# Binder design against the DUF6268 domain-containing protein of Marinifilum breve

Target sequence: MFSFMWKYKEKWSFNLGFPRFQIKYKVGKNTEIGTNLTMVGDNYTLSKTLYNEEKKMDNVRIMNMGGGLQLNQKLYKMINLKLSSGFTFNRRFDFLDDKDRIMKFDLDNDWFMKLGVSIGL

Starting binder sequence: MKRYLFIFSKGKLEVIELDDDEDLIKEIFKEMLKSKNFEIEFYPNTSSKIIRFDGKTYLFLNN

Backbone model:
């Protein structure tokens, strides 16, 4: 994985990389818009071992890809809103015994809406 | 229709099957509102939701 960060004329911000690609533009001092593409692949240990037809599963691999538009808006000096919407695909959960896939659970492609709220400086 | 809650925390995943018990969901939402930094994510076609705060991710799946 790699990334290259570059700012242009104090309004544009580029993060050109893998697994994340992002472009942002400052519309005003309190408002920033952008677009991004991401790939996610993470492993998690199950807190309780699960079984499928007597085969154990002790960890899960989660994969998806997605992209969308985002809006970052400062309302007061203390409140920030992050709104985004986009599309996600290749959504899969692999339930594993160590590295052996025991069960695969695919989710349909979908669109999403995200709201983020942070309070503070 | 079965509902599941996936709780992601520091490399670990807990899977809970939800019946009609809304008390756990309400408690998670109350704790979220106490946080100074949270995210909510909604996926309408698959009827799933994600809530993130305090280093934890809660994924609600209907299947």

All structures and outcomes here were computed predictions, and none was measured in an experiment.

## 1. E14D and F42I

Looked at binder changes E14D and F42I. Predicted call: no effect on binding. The shorter D14 formed a hydrogen bond with target S47, which E14 had only grazed. I42 kept the backbone hydrogen bond to target M113, an interaction that needs no aromatic ring. The starting design remained the running best.

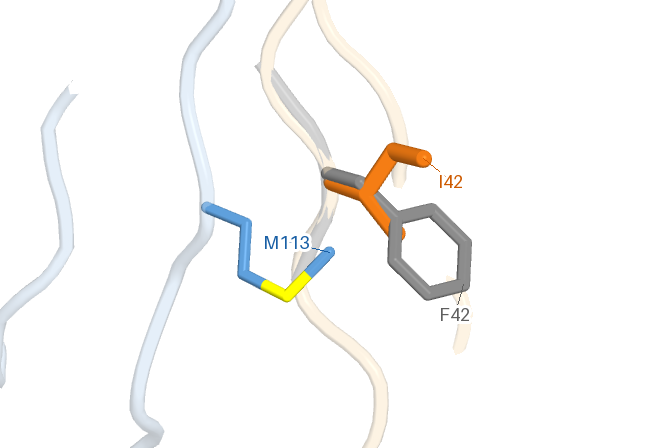
F42I beside target M113, with the old side chain gray, the new one orange and target residues blue. The close-ups each come from a single predicted structure, whose polar contacts are dashed; some don't hold up in repeat predictions, and the text doesn't count them.

## 2. K12G and L13R

K12G with L13R rendered the binder far less sticky toward the target in the prediction. Binder L13 had nestled against target Y44, L46 and V60 while pairing its backbone with T45 and S47. R13 retained only the Y44 contact, and binder G11 also lost its bond to T45. Arginine's charge probably suited this hydrophobic patch poorly, though a flexible glycine may also have loosened the strand. Both changes were dropped.

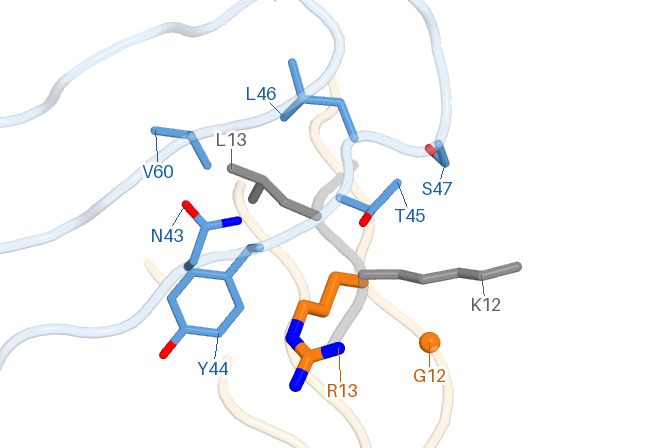
L13R and K12G near target Y44, T45, L46, S47 and V60.

## 3. F8K and N37R

As a result of F8K and N37R, predicted affinity was neither gained nor lost. K8 gave up phenylalanine's contact with target I62 but stayed against Y44 and hydrogen-bonded to it, perhaps an even trade. R37 rested on target S118 as asparagine had. Neither was kept.

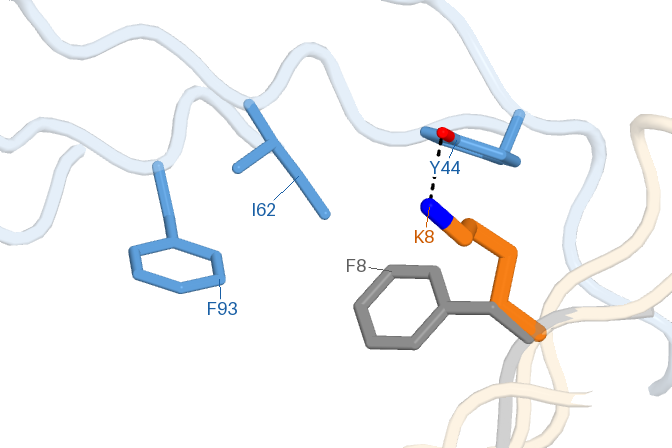
F8K with target Y44, I62 and F93.

## 4. F8M and V15I

The candidate carrying F8M and V15I outperformed the running best in modelled binding. Binder V15 had scarcely reached target L46, whereas the larger I15 lay against both L46 and F95. M8 held target Y44 but lost I62. The extra hydrophobic reach at position 15 seemed the likelier cause, although the changes were not separated. This became the running best.

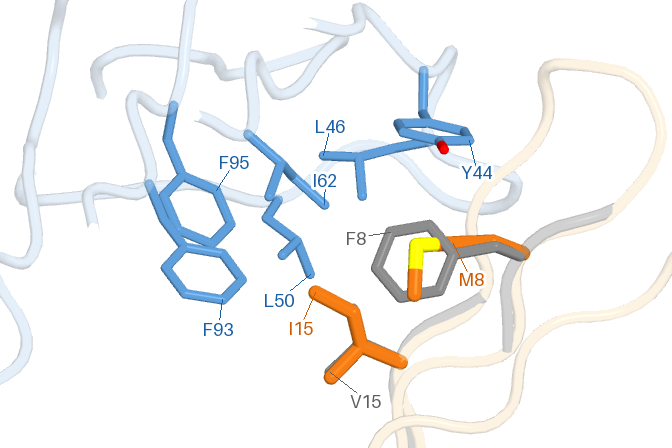
F8M and V15I among target Y44, L46, I62 and F95.

## 5. K36P and E41V

Were the binder to take on K36P and E41V, the predicted result would be no change in binding. P36 preserved the backbone bond to target I119, and V41 still touched target F112 and K114. Binder E39 left target G116 and formed a salt bridge with K114, possibly making up for the charge removed at position 41. The running best stood.

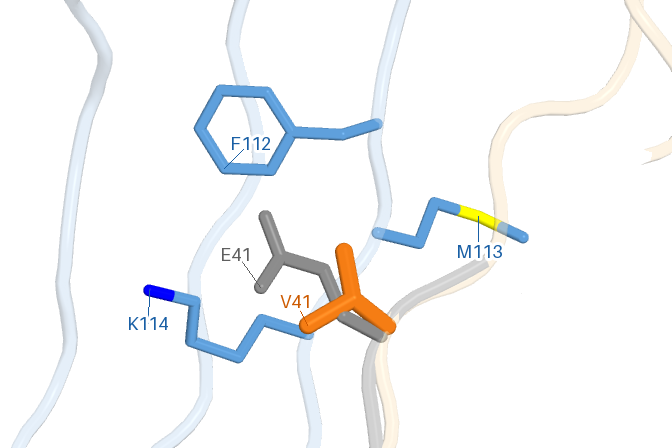
E41V alongside target F112, M113 and K114.

## 6. K12L, L13H and F42Y

The K12L, L13H and F42Y variant was expected to bind less avidly than the running best. Binder L12 took over much of L13's role, pairing with target T45 and S47 and touching L46 and V60. H13 kept only a bond to S47, and binder G11 lost its bond to T45. This suggested a costly slip in strand register. Y42 kept its backbone bond to target M113. The candidate was set aside.

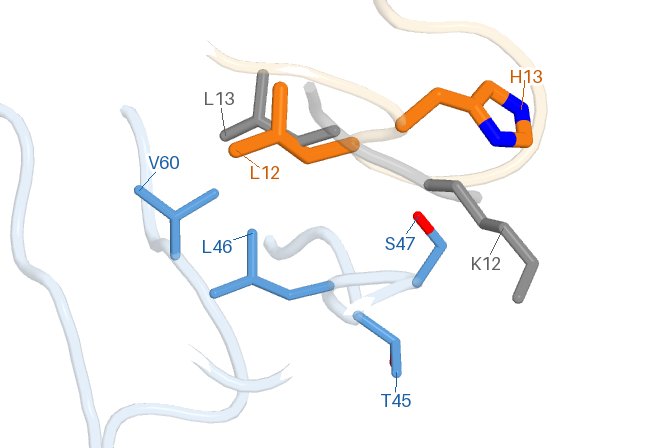
L13H and K12L near target T45, L46, S47 and V60, with the old binder laid onto the new pose.

## 7. M8V and F42W

Looked at M8V with F42W. Predicted call: binding unchanged. V8 still met target Y44, and the broad W42 ring added contacts with target M113 and L115. The contacts did not explain why that extra surface brought no benefit. Neither change was carried forward.

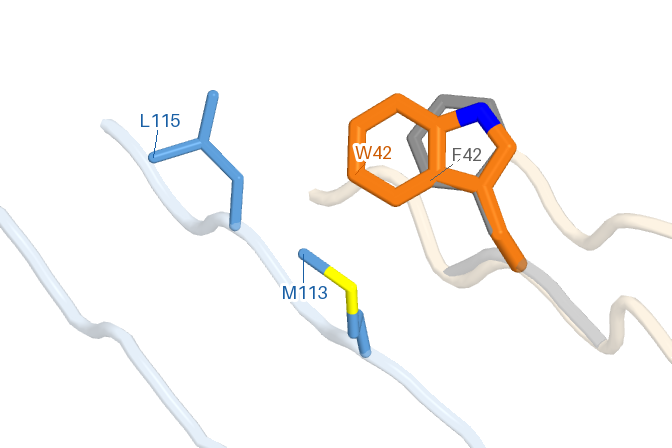
F42W beside target M113 and L115.

## 8. L13A, I15F and Y43F

In the model, L13A, I15F and Y43F made the binder stickier toward the target. A13 gave up target L46 and V60 but kept Y44 and the backbone pairing with T45 and S47. F15 exchanged target L46 for L50 while holding F95, and binder F6 gained target V60 and F95. A small residue at 13 may have let the neighboring rings settle against the target. F43 lost target R91 but retained T88, D110 and F112. No change could be credited alone, and all three entered the running best.

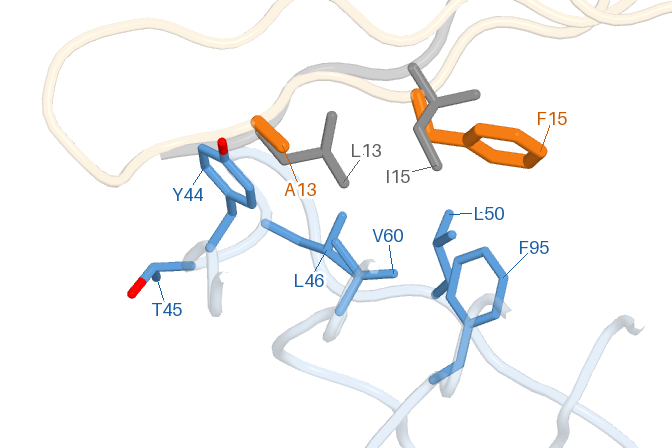
L13A and I15F among target Y44, L46, L50, V60 and F95.

## 9. G11M, A13F and I40L

With G11M, A13F and I40L, computed affinity was lost. F13 spread across target Y44, L46, V60, I62, F93 and F95, but binder F6 lost V60 and F95. The new ring appeared to compete for space that F6 already filled. M11 and L40 kept their backbone bonds, although replacing a loop glycine could have carried its own cost. None was retained.

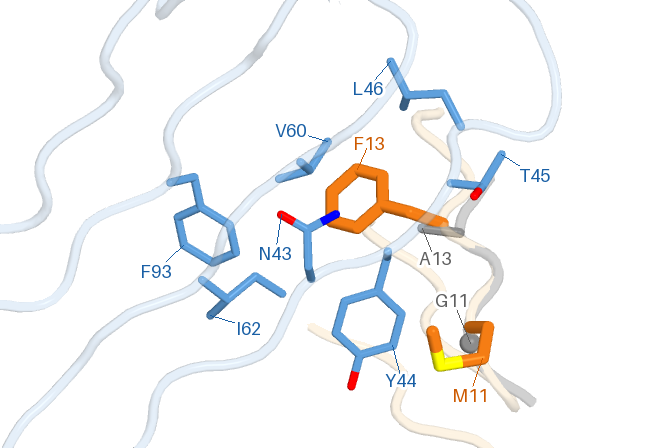
A13F and G11M near target Y44, T45, L46, V60, I62 and F93.

## 10. K12H, K36L and F42M

The binder bearing K12H, K36L and F42M underperformed the running best in predicted binding. H12 only brushed target Y44 and T45, as lysine had. L36 added a side-chain contact to its backbone bond with target I119, and M42 stayed paired with target M113. These contacts offered no clear reason for the decline. The running best was unchanged.

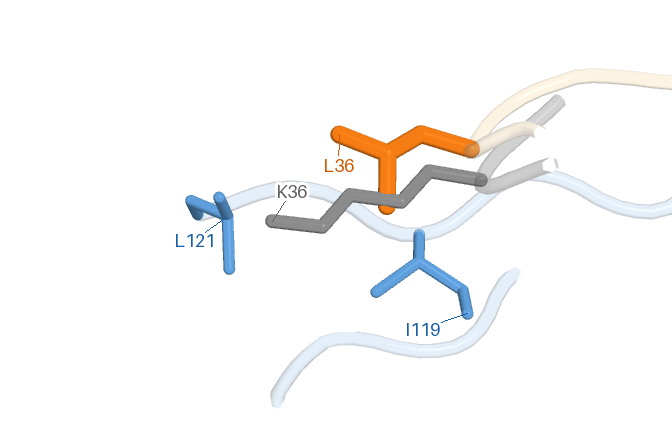
K36L next to target I119 and L121.

## 11. E41Q and N45K

Taking on E41Q and N45K would, by prediction, leave binding as it was. Q41 lay against target F112 and K114 just as glutamate had, again suggesting that a negative charge there was dispensable. K45 lost asparagine's hydrogen bond to the backbone of target N109 but maintained its hold on D110. Neither was adopted.

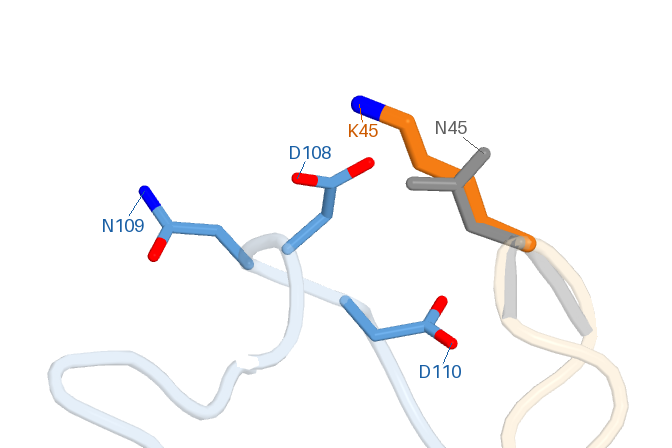
N45K by target D108, N109 and D110.

## 12. M8F, A13L and F15A

The M8F, A13L and F15A variant was predicted to bind far less avidly than the running best. A15 made no lasting contact where phenylalanine had covered target L50 and F95. L13 regained target L46 and V60 but lost Y44, while binder F6 lost V60 and F95. F8 touched the same residues as methionine. Removing the ring at 15 and crowding F6 probably both contributed. All three were discarded.

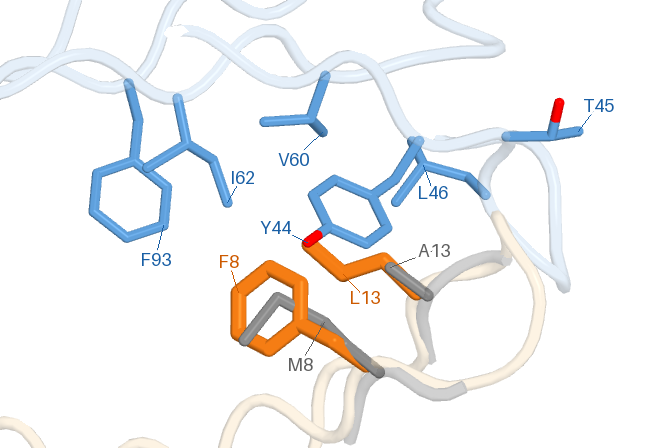
A13L and M8F with target Y44, L46, V60, I62 and F93.

## 13. F38M and L59A

Looked at F38M and L59A together. Predicted call: reduced binding. M38 preserved both backbone and side-chain contact with target V117, whereas A59 no longer reached target F93. Binder T46 and S48 also lost their hydrogen bonds to target R91, although binder E39 gained a salt bridge to target K114. The shortened side chain at 59 seemed the likelier cause, but it was not tested alone. The running best stood.

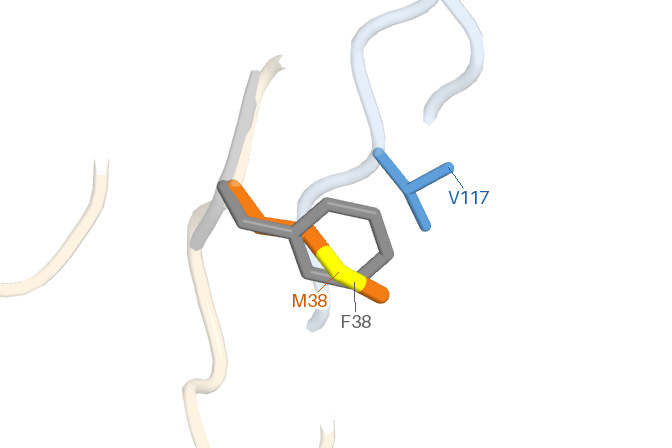
F38M beside target V117.

## 14. F38A, I40M and F43V

F38A, I40M and F43V left the modelled binder far less sticky toward the target. A38 and M40 kept their backbone bonds, but A38 lost side-chain contact with target V117. V43 touched only target T88, giving up D110 and F112, and binder E41 also came away from F112. Strand pairing apparently needed support from larger side chains, though the loss could not be assigned to one position. The candidate was dropped.

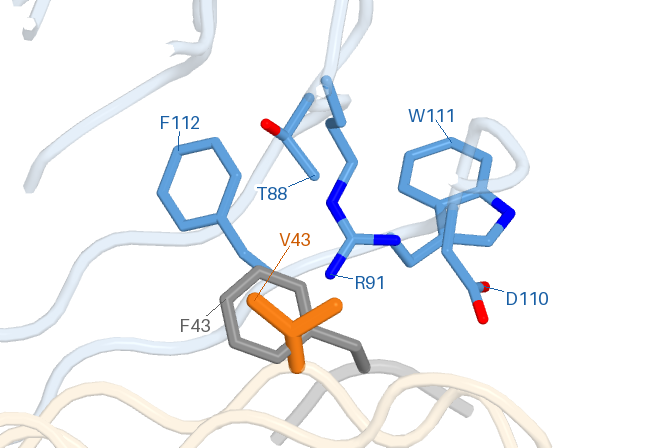
F43V among target T88, R91, D110 and F112.

## 15. F38Y and N45K

After F38Y and N45K, computed affinity neither rose nor fell. Y38 met target V117 as phenylalanine had, so the added hydroxyl seemed to be tolerated. K45 retained the backbone bond to target D110 but lost its other contacts with N109 and D110, at little apparent cost. Neither change was kept.

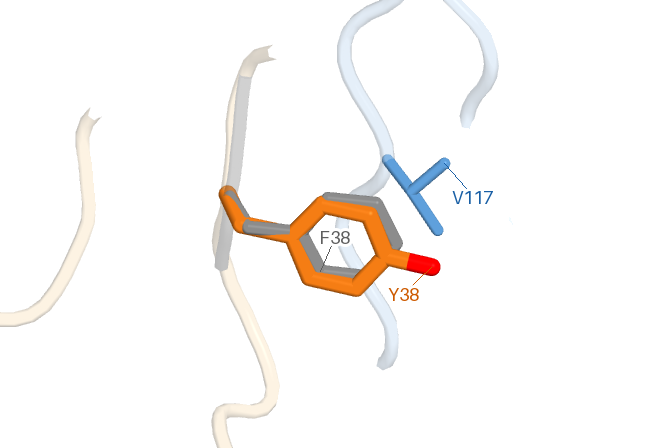
F38Y next to target V117.

## 16. M8V and P44R

The candidate with M8V and P44R fell short of the running best in predicted binding. V8 kept target Y44 but lost I62. R44 replaced proline's contact against target W111 with a backbone hydrogen bond. M8V had been tolerated in candidate 7, but the running best then had no I62 contact at that position to lose. Either this loss or a looser loop without proline could have mattered. Both were set aside.

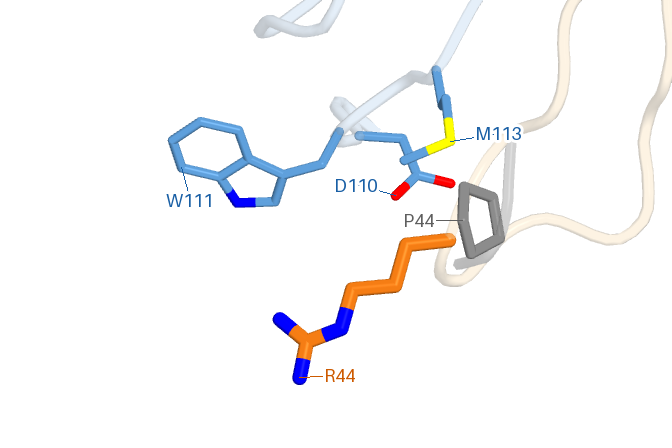
P44R near target D110, W111 and M113.

## 17. L59Y and L61F

Were the binder to adopt L59Y and L61F, the computed result would be improved binding. Both leucines had touched only target F93. Y59 kept that contact and added a hydrogen bond to target R91, while F61 extended across target F93, F105 and L107. Binder Y4 also reached F105 and binder F43 met R91, though binder P44 left target W111. The rings plausibly suited this hydrophobic surface and its polar edge. They entered the running best together.

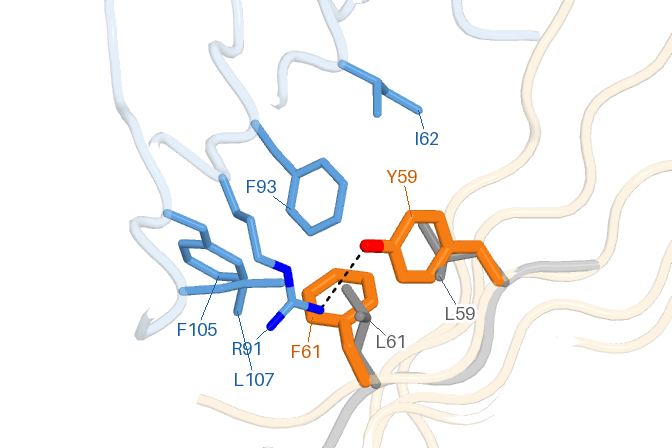
L61F and L59Y among target R91, F93, F105 and L107.

## 18. F38Y and F43Y

The F38Y and F43Y variant was expected to bind about as well as the running best. Y38 still met target V117, and Y43 still covered target T88, R91, D110 and F112. Neither hydroxyl added a hydrogen bond to the target, and a new salt bridge from binder E41 to target K114 brought no evident benefit. Neither change was retained.

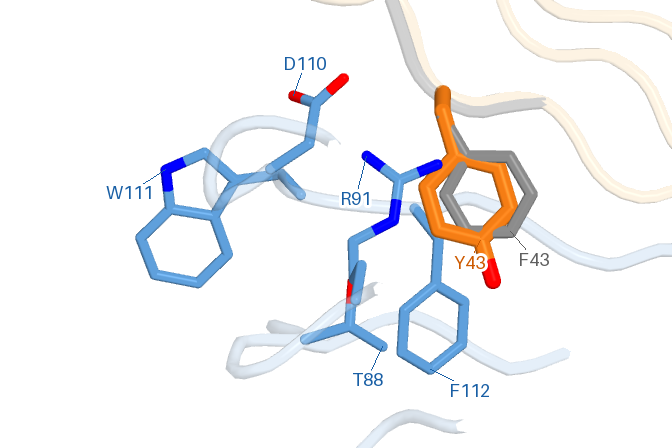
F43Y with target T88, R91, D110 and F112.

## The final design and what the target wants

Candidate 17 was the overall best, with predicted binding far better than that of the start. It carried F8M, L13A, V15F, Y43F, L59Y and L61F.

Final binder sequence: MKRYLFIMSKGKAEFIELDDDEDLIKEIFKEMLKSKNFEIEFFPNTSSKIIRFDGKTYYFFNN

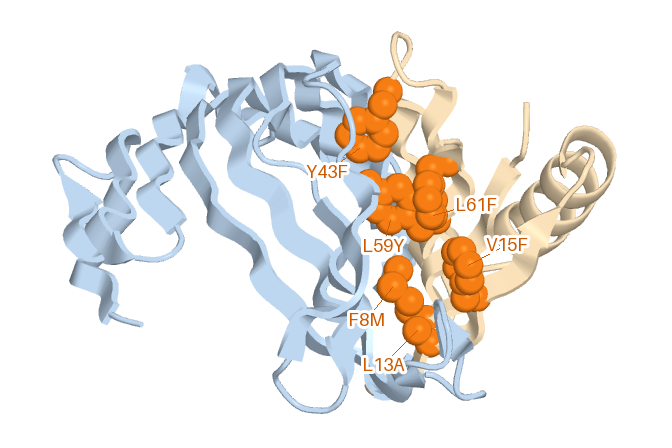
The whole final complex, with the target pale blue, the binder pale orange and the side chains that differ from the start as orange spheres.

The predictions favored backbone pairing along both target edges: binder 11 and 13 with target T45 and S47, and binder 36, 38, 40 and 42 with target I119, V117, L115 and M113.

Between those edges, they favored aromatic side chains on the target's hydrophobic face. Binder F6 and F15 together covered target L50, V60, F93 and F95, with a small alanine at 13 apparently leaving them room and M8 reaching target Y44 and I62. Binder Y59 and F61 extended the coverage to target R91, F105 and L107. Phenylalanine or tyrosine served about equally at binder 38 and 43, while 41 and 45 tolerated changes in charge.

The predictions disfavored candidates with charged or bulky residues at binder 13, small side chains at 15, 38, 43 or 59, or arginine in place of P44. Because changes always came in groups, these preferences remain inferences. Added contacts alone were not enough: the favored designs widened hydrophobic coverage while keeping the strands paired.